Scientist: The target is S-methyl-5-thioribose-1-phosphate isomerase: MLSRLIKDIKTMDYQGANQIAIASLEYLKKTKLKDFEKVSKQLEAARPTAVVLHNCLEVIRKDKSINTINKLINQIKRARNQIGEKGSKLIKNNSKIMTHCHSGDALSIIKEVAKTKRIEVYATETEPKHQGIITAKELHALGIKVTVIEDPAAAYFMKDMDYVIVGCDAIRKEGVANKIGTYNLAILAKKFKKSFYMAGNTLKLDNRKKFEIEERPVKEVYAGKLKGIKVRNPAFDVTTYDLITRVITEKGVMTPANVKRLLR

The starting minibinder is: GKAALIRHVKRLIRIRTRSIKEVTKSLARHEAQLEAAEDAGDDPEREKALRLDVYTDQVMLESAIEMRAELRKKLAALEAS

The two are predicted to dock like this:
Amino acid sequence: MLSRLIKDIKTMDYQGANQIAIASLEYLKKTKLKDFEKVSKQLEAARPTAVVLHNCLEVIRKDKSINTINKLINQIKRARNQIGEKGSKLIKNNSKIMTHCHSGDALSIIKEVAKTKRIEVYATETEPKHQGIITAKELHALGIKVTVIEDPAAAYFMKDMDYVIVGCDAIRKEGVANKIGTYNLAILAKKFKKSFYMAGNTLKLDNRKKFEIEERPVKEVYAGKLKGIKVRNPAFDVTTYDLITRVITEKGVMTPANVKRLLR
Amino acid sequence: GKAALIRHVKRLIRIRTRSIKEVTKSLARHEAQLEAAEDAGDDPEREKALRLDVYTDQVMLESAIEMRAELRKKLAALEAS
Repeated sequence: MLSRLIKDIKTMDYQGANQIAIASLEYLKKTKLKDFEKVSKQLEAARPTAVVLHNCLEVIRKDKSINTINKLINQIKRARNQIGEKGSKLIKNNSKIMTHCHSGDALSIIKEVAKTKRIEVYATETEPKHQGIITAKELHALGIKVTVIEDPAAAYFMKDMDYVIVGCDAIRKEGVANKIGTYNLAILAKKFKKSFYMAGNTLKLDNRKKFEIEERPVKEVYAGKLKGIKVRNPAFDVTTYDLITRVITEKGVMTPANVKRLLR
Repeated sequence: GKAALIRHVKRLIRIRTRSIKEVTKSLARHEAQLEAAEDAGDDPEREKALRLDVYTDQVMLESAIEMRAELRKKLAALEAS
């Protein structure tokens, strides 16, 4: 039960931050908060960079009740819909959109636009775990025109894009953390004068003093042996606010200045 | 125009209906394969790949069902106005 949930959190490299948080909240609800402090430590240790989960656990710590858990689950789900609605208004008909990884918040915008407008999506494959393939398959099932590209090909295609829309994992004072490769897309979008939008609910606001970028198993970069050669596999990067056109939250389509005020 | 929007929405509903049918079959197949792989217990990498296949099908199915429902509501509103 708890051991299975912890194993899934550690090994589910394709599942988004909101899904991990909801799964953890459902477990706490099912067990009626039994051993909350011990369980909370184990959940956070499984994915220490999961700011949504951390923030949810802190809210529960201040008011331990099933009602608090239900409010948090509803907040996450409702925020996704609000992000989609508010972000979709930015996107013109017949647009080409580049996206990265698999983000429910970012995809809520793309899905909402597609209900009334024709769009075409370019999904980066997202090395090393290929979460962009999940994105491409989801959009294809919805009848949205989608093309998969390799991460390095982003520069080749950026000139033809109208927007870049990506998710986020942590909104911090120094910038916005998301899947490795996001910072590269922000630089490219700036170079080609394309709008760069990041989507995330306000439970992704991260006031923690320390932020350590998770290193993932090096075999994900290359499965073979590299005798005497160091391999690095950072899972996230940080996009600086000068590269972000807007951060789209349930509170609105926000400038970098406005979203940073929420951290205070 | 309004007529073009109605045609667009109808097309998307048909595509979602086809996708729901196809993904339902794919999900059932992947779930059976995962159960067999778990019962055998001899190939952790195959189990991992099948878990991803099941997850991906679930994501695809949930999205298609949800969007079709929303599009049907939108179509009714457009045709009534």

Colleague: All structures and binding changes here are computed predictions, with no measurement to confirm them.

Scientist: What does L52F+K74L, in the binder's second helix, do?

Colleague: Predicted binding is improved, so this becomes the template, the design that further substitutions build on. Phe52 lies against target Tyr14 and Ile134, as leucine did, and its ring may cover that hydrophobic patch more fully. Leu74, like the lysine before it, only grazes the target. Their separate contributions are unknown.

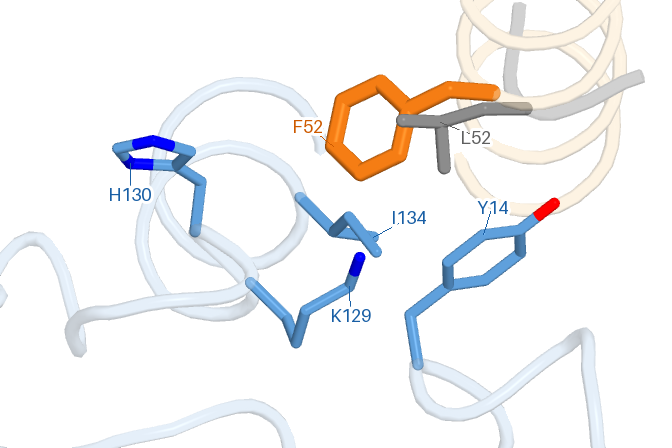
L52F, with the old side chain gray, the new one orange, and target Tyr14, His130 and Ile134 blue. The close-ups each come from a single predicted structure, whose polar contacts are dashed; the text counts only contacts that most of the models share.

Scientist: How about H8R+M67Y, one in each helix?

Colleague: It scores about level with the template, which stays. Arg8 keeps histidine's hydrogen bond to the target backbone at Ala114 and adds one at Lys117, but approaches the target's positive Arg118. Tyr67 keeps methionine's packing and bonds to the backbone of target Lys111 and Lys115. Repulsion, or the cost of stripping water from polar groups, may offset the extra bonds.

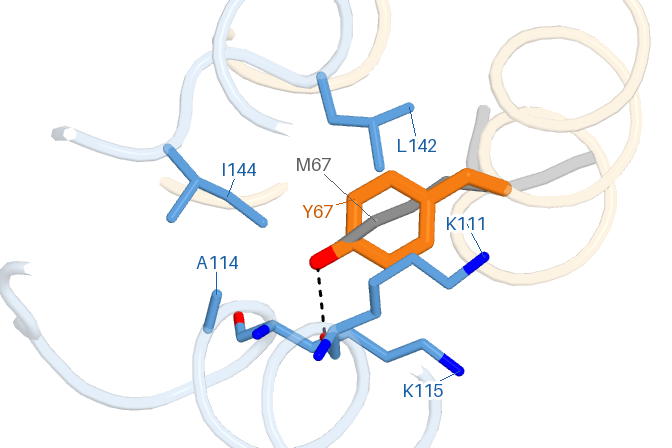
M67Y beside target Lys111, Lys115 and Leu142.

Scientist: And D57E+S63A in the second helix?

Colleague: The modelled interaction gets weaker, and the pair is dropped. Binder Ser63 hydrogen-bonds to target Lys111 and Glu138; alanine rests against Glu138 and Leu142 but has no hydroxyl. Neither acid at binder position 57 holds a steady contact, so the lost bonds are the likelier cause.

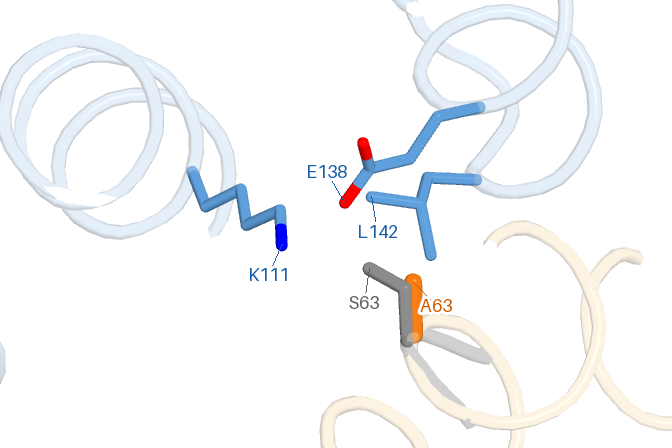
S63A with target Lys111, Glu138 and Leu142.

Scientist: What happens with Y55Q+E70Y, along the same helix?

Colleague: It scores far below the template. Binder Tyr55 spans target Tyr14, Gln15 and Ile134 and hydrogen-bonds to Gln19, whereas glutamine reaches only Tyr14. Binder Tyr70 still touches target Lys115 but loses glutamate's salt bridge. Binder Leu5 and His8 lose their contacts too, so the damage may have several sources.

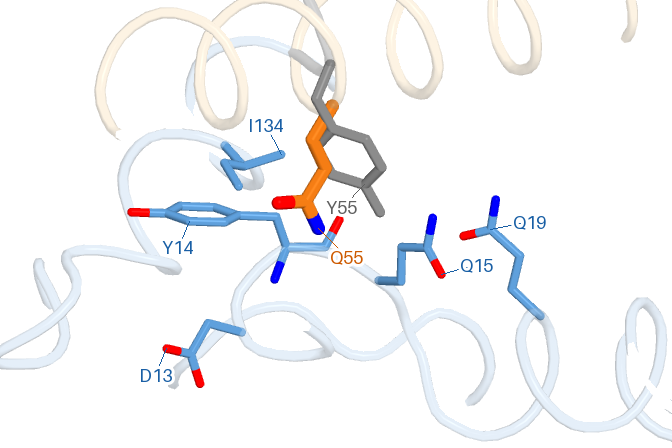
Y55Q among target Tyr14, Gln15, Gln19 and Ile134.

Scientist: The next step is V59N+S63Y, a helical turn apart.

Colleague: Predicted binding is sharply reduced, and the binder cannot be placed reliably. In the template, Val59 nestles against target His102, Ile134 and Glu138, while Ser63 bonds to Lys111 and Glu138. Asparagine may spoil the packing and tyrosine may be too bulky, but there are no trustworthy new contacts to check.

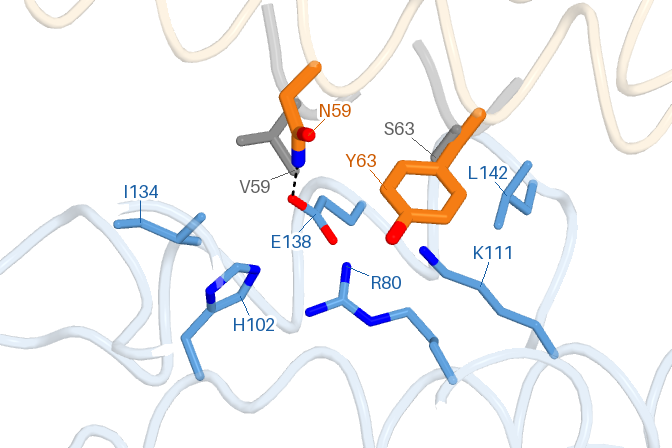
V59N+S63Y near target His102, Lys111, Ile134 and Glu138.

Scientist: What about D57E+M67F?

Colleague: The predicted effect is positive, and both enter the template. Phe67 occupies methionine's place against target Lys111, Lys115 and Leu142, where a rigid ring plausibly suits the leucine and the lysines' hydrocarbon stems. Binder Arg16 also gains a bond to the backbone of target Ala141. Glu57 has no lasting contact, which points toward Phe67 without isolating it.

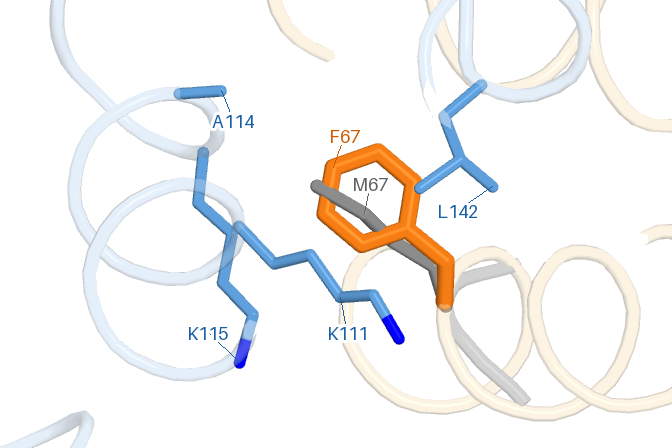
M67F beside target Lys111, Lys115 and Leu142.

Scientist: How does L12E+S63Y fare?

Colleague: The modelled interaction gets much weaker, leaving no dependable bound arrangement. Leu12, in the binder's first helix, lay against target Gly143, where a charge may be unwelcome. Tyrosine again replaces the small, hydrogen-bonding Ser63. Both designs carrying it fall steeply, which suggests crowding, although each has a second substitution.

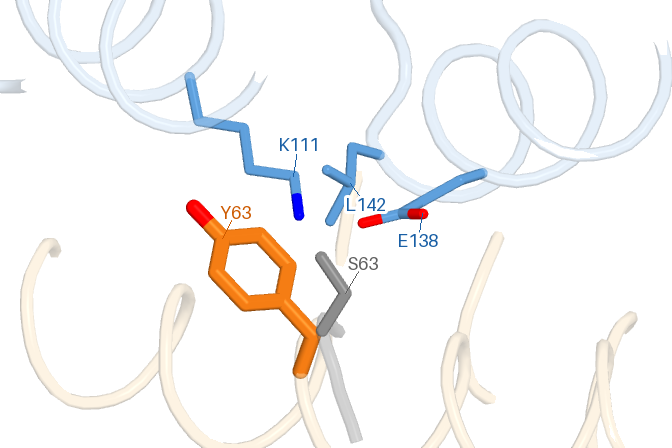
S63Y with target Lys111, Glu138 and Leu142.

Scientist: And Y55N+S63D?

Colleague: That scores far below the template, with the binder's placement uncertain. Asparagine is probably too short to reproduce Tyr55's reach across target Met12, Tyr14, Gln15, Gln19 and Ile134. Asp63 would put a negative charge beside target Glu138, where serine could donate a hydrogen bond. Either could explain the drop.

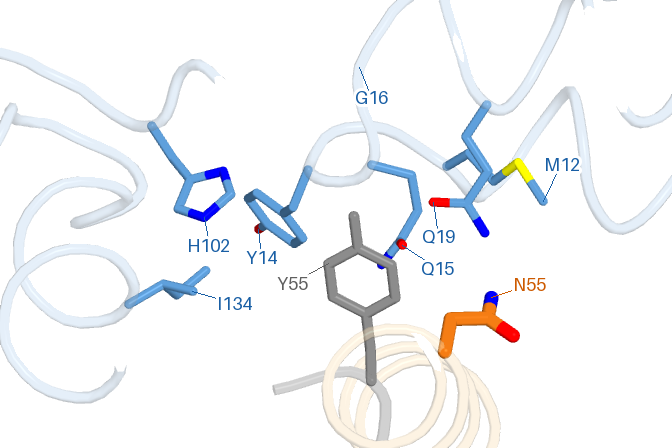
Y55N among target Met12, Tyr14, Gln15, Gln19 and Ile134.

Scientist: What comes of H8T+R51V?

Colleague: Predicted binding is reduced, so the template stands. The shorter Thr8 loses histidine's backbone bond to target Ala114 and its packing against Thr116. In the second helix, Val51 removes a positive charge near target Lys7 and touches Lys10. That looks helpful, so the loss at binder position 8 may outweigh it.

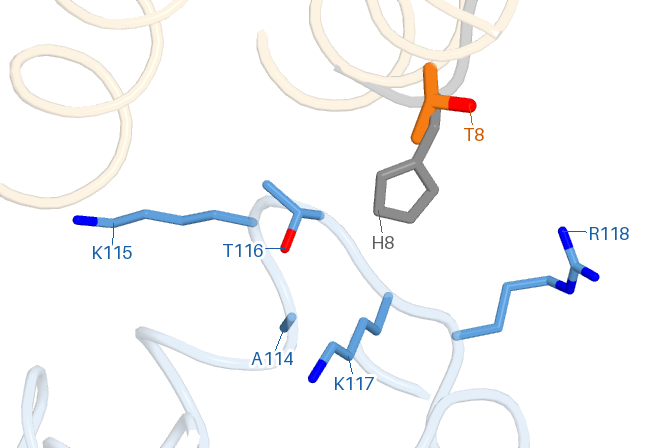
H8T near target Ala114 and Thr116.

Scientist: Take L5Q+E38A, both in the first helix.

Colleague: Predicted binding is essentially unchanged, and neither is kept. Gln5 gives up leucine's contact with target Thr116, while binder position 38 has no stable partner before or after. That leucine contact seems to contribute little.

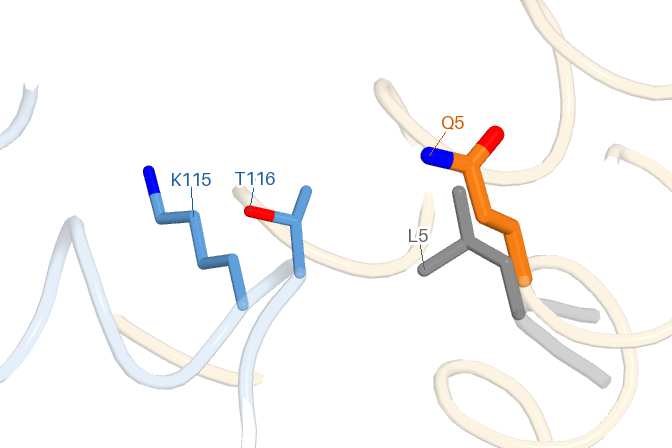
L5Q beside target Lys115 and Thr116.

Scientist: What does M60F+L74M do in the second helix?

Colleague: The predicted effect is strongly negative. Binder Met60 fits against target Lys137 and Ala141; phenylalanine trades Ala141 for Glu138, and neighbouring binder residues Thr56 and Val59 lose packing. The stiff ring may push this stretch out of place. Met74 sits closer to target Lys115 and Thr116, and salt bridges form elsewhere, without rescuing the design.

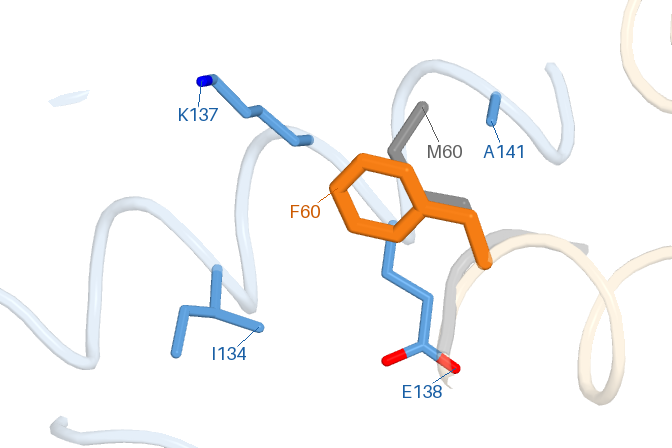
M60F with target Lys137, Glu138 and Ala141.

Scientist: How about H8R+R16A in the first helix?

Colleague: It scores above the template and replaces it. Arg8 keeps histidine's contacts with target Ala114 and Thr116 and adds a backbone bond at Lys117. Ala16 loses arginine's bonds to the backbone of target Ala141 and Leu142, and merely brushes Ala141. Since H8R brought no net gain alongside M67Y, and R16A removes bonds, the contacts don't settle why this pair helps.

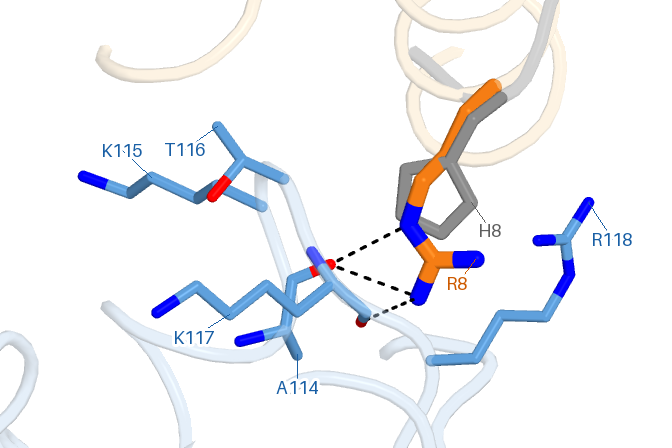
H8R near target Ala114, Thr116 and Lys117.

Scientist: And R51K+E70Q?

Colleague: The modelled interaction holds about steady, so the template is retained. Either residue at binder position 51 only skims target Tyr14. Gln70 replaces the salt bridge to target Lys115 with a hydrogen bond and keeps the packing, suggesting that a neutral polar partner can suffice.

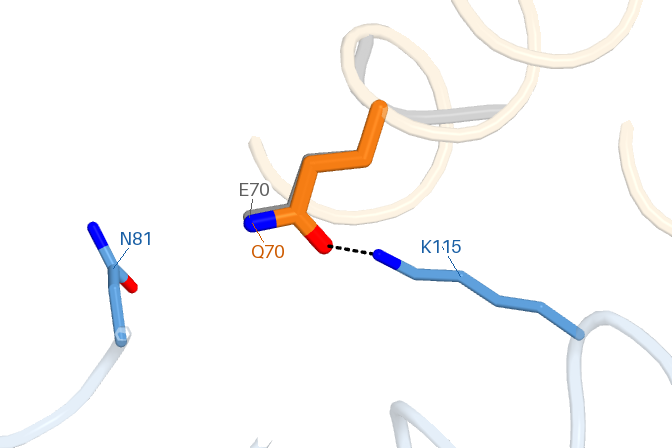
E70Q with target Asn81 and Lys115.

Scientist: What happens with L12S+F67Y?

Colleague: It roughly ties with the template and is not adopted. Ser12 loses leucine's contact with target Gly143, and binder Arg8 loses its bond to target Ala114. Tyr67 packs as phenylalanine does, adding bonds to the backbone of target Lys111 and Lys115. These changes may cancel, or each may be small.

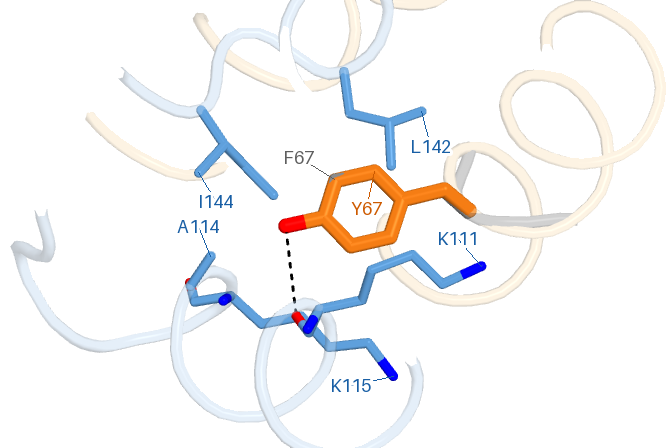
F67Y beside target Lys111, Lys115 and Leu142.

Scientist: How does R8F+K48E compare?

Colleague: Predicted binding is about the same, and the template stays. Phe8 exchanges arginine's hydrogen bonds for packing along the target from Lys115 to Arg118, perhaps an even trade. Glu48, in the second helix, removes a like-charge pairing with target Lys129 but hardly reaches that residue.

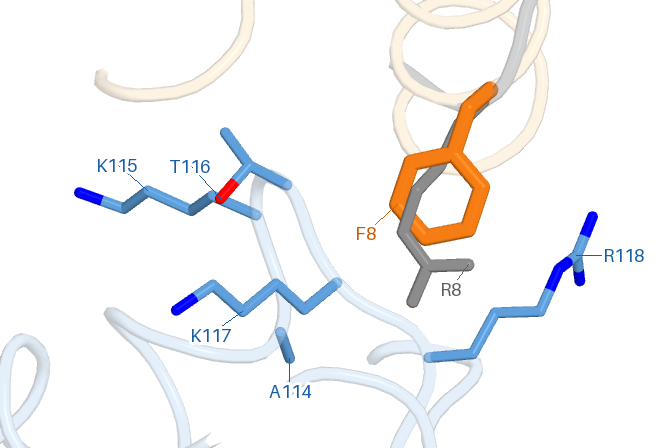
R8F alongside target Lys115, Thr116, Lys117 and Arg118.

Scientist: Which design is best overall?

Colleague: The one carrying H8R+R16A+L52F+D57E+M67F+K74L, which scores far above the start and has a confidently predicted interface: GKAALIRRVKRLIRIATRSIKEVTKSLARHEAQLEAAEDAGDDPEREKALRFDVYTEQVMLESAIEFRAELRKLLAALEAS

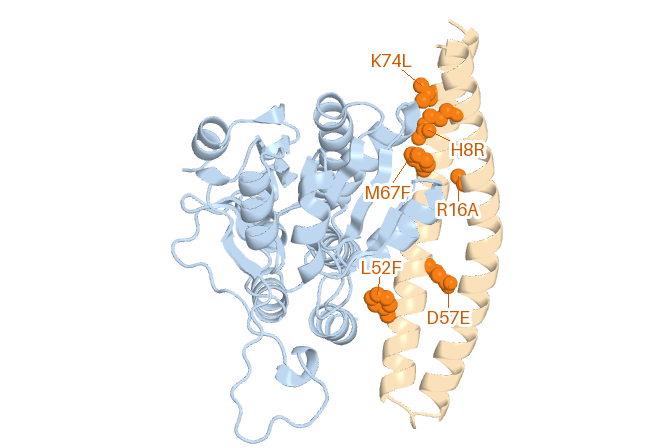
The final complex, with the target pale blue, the binder pale orange and side chains that differ from the start as orange spheres.

Scientist: So what does this target want from a binder?

Colleague: The predictions favor an interface carried mainly by the second helix, though paired substitutions make each preference an inference. They favor aromatic rings at binder positions 52 and 55 against target Tyr14 and Ile134, with Tyr55 also bonding to target Gln19, and another at 67 against target Lys111, Lys115 and Leu142. Between these belong compact, nonpolar Val59, flexible Met60 and small, hydrogen-bonding Ser63. Binder position 70 suits glutamate or glutamine facing target Lys115, and position 8 a side chain large enough to reach the region around target Thr116.

The predictions argue against smaller polar residues at binder position 55, asparagine at 59, phenylalanine at 60, threonine at 8, and bulk, negative charge or a missing hydroxyl at 63. Extra hydrogen bonds or peripheral salt bridges do not reliably improve predicted binding, so preserving the central fit comes first.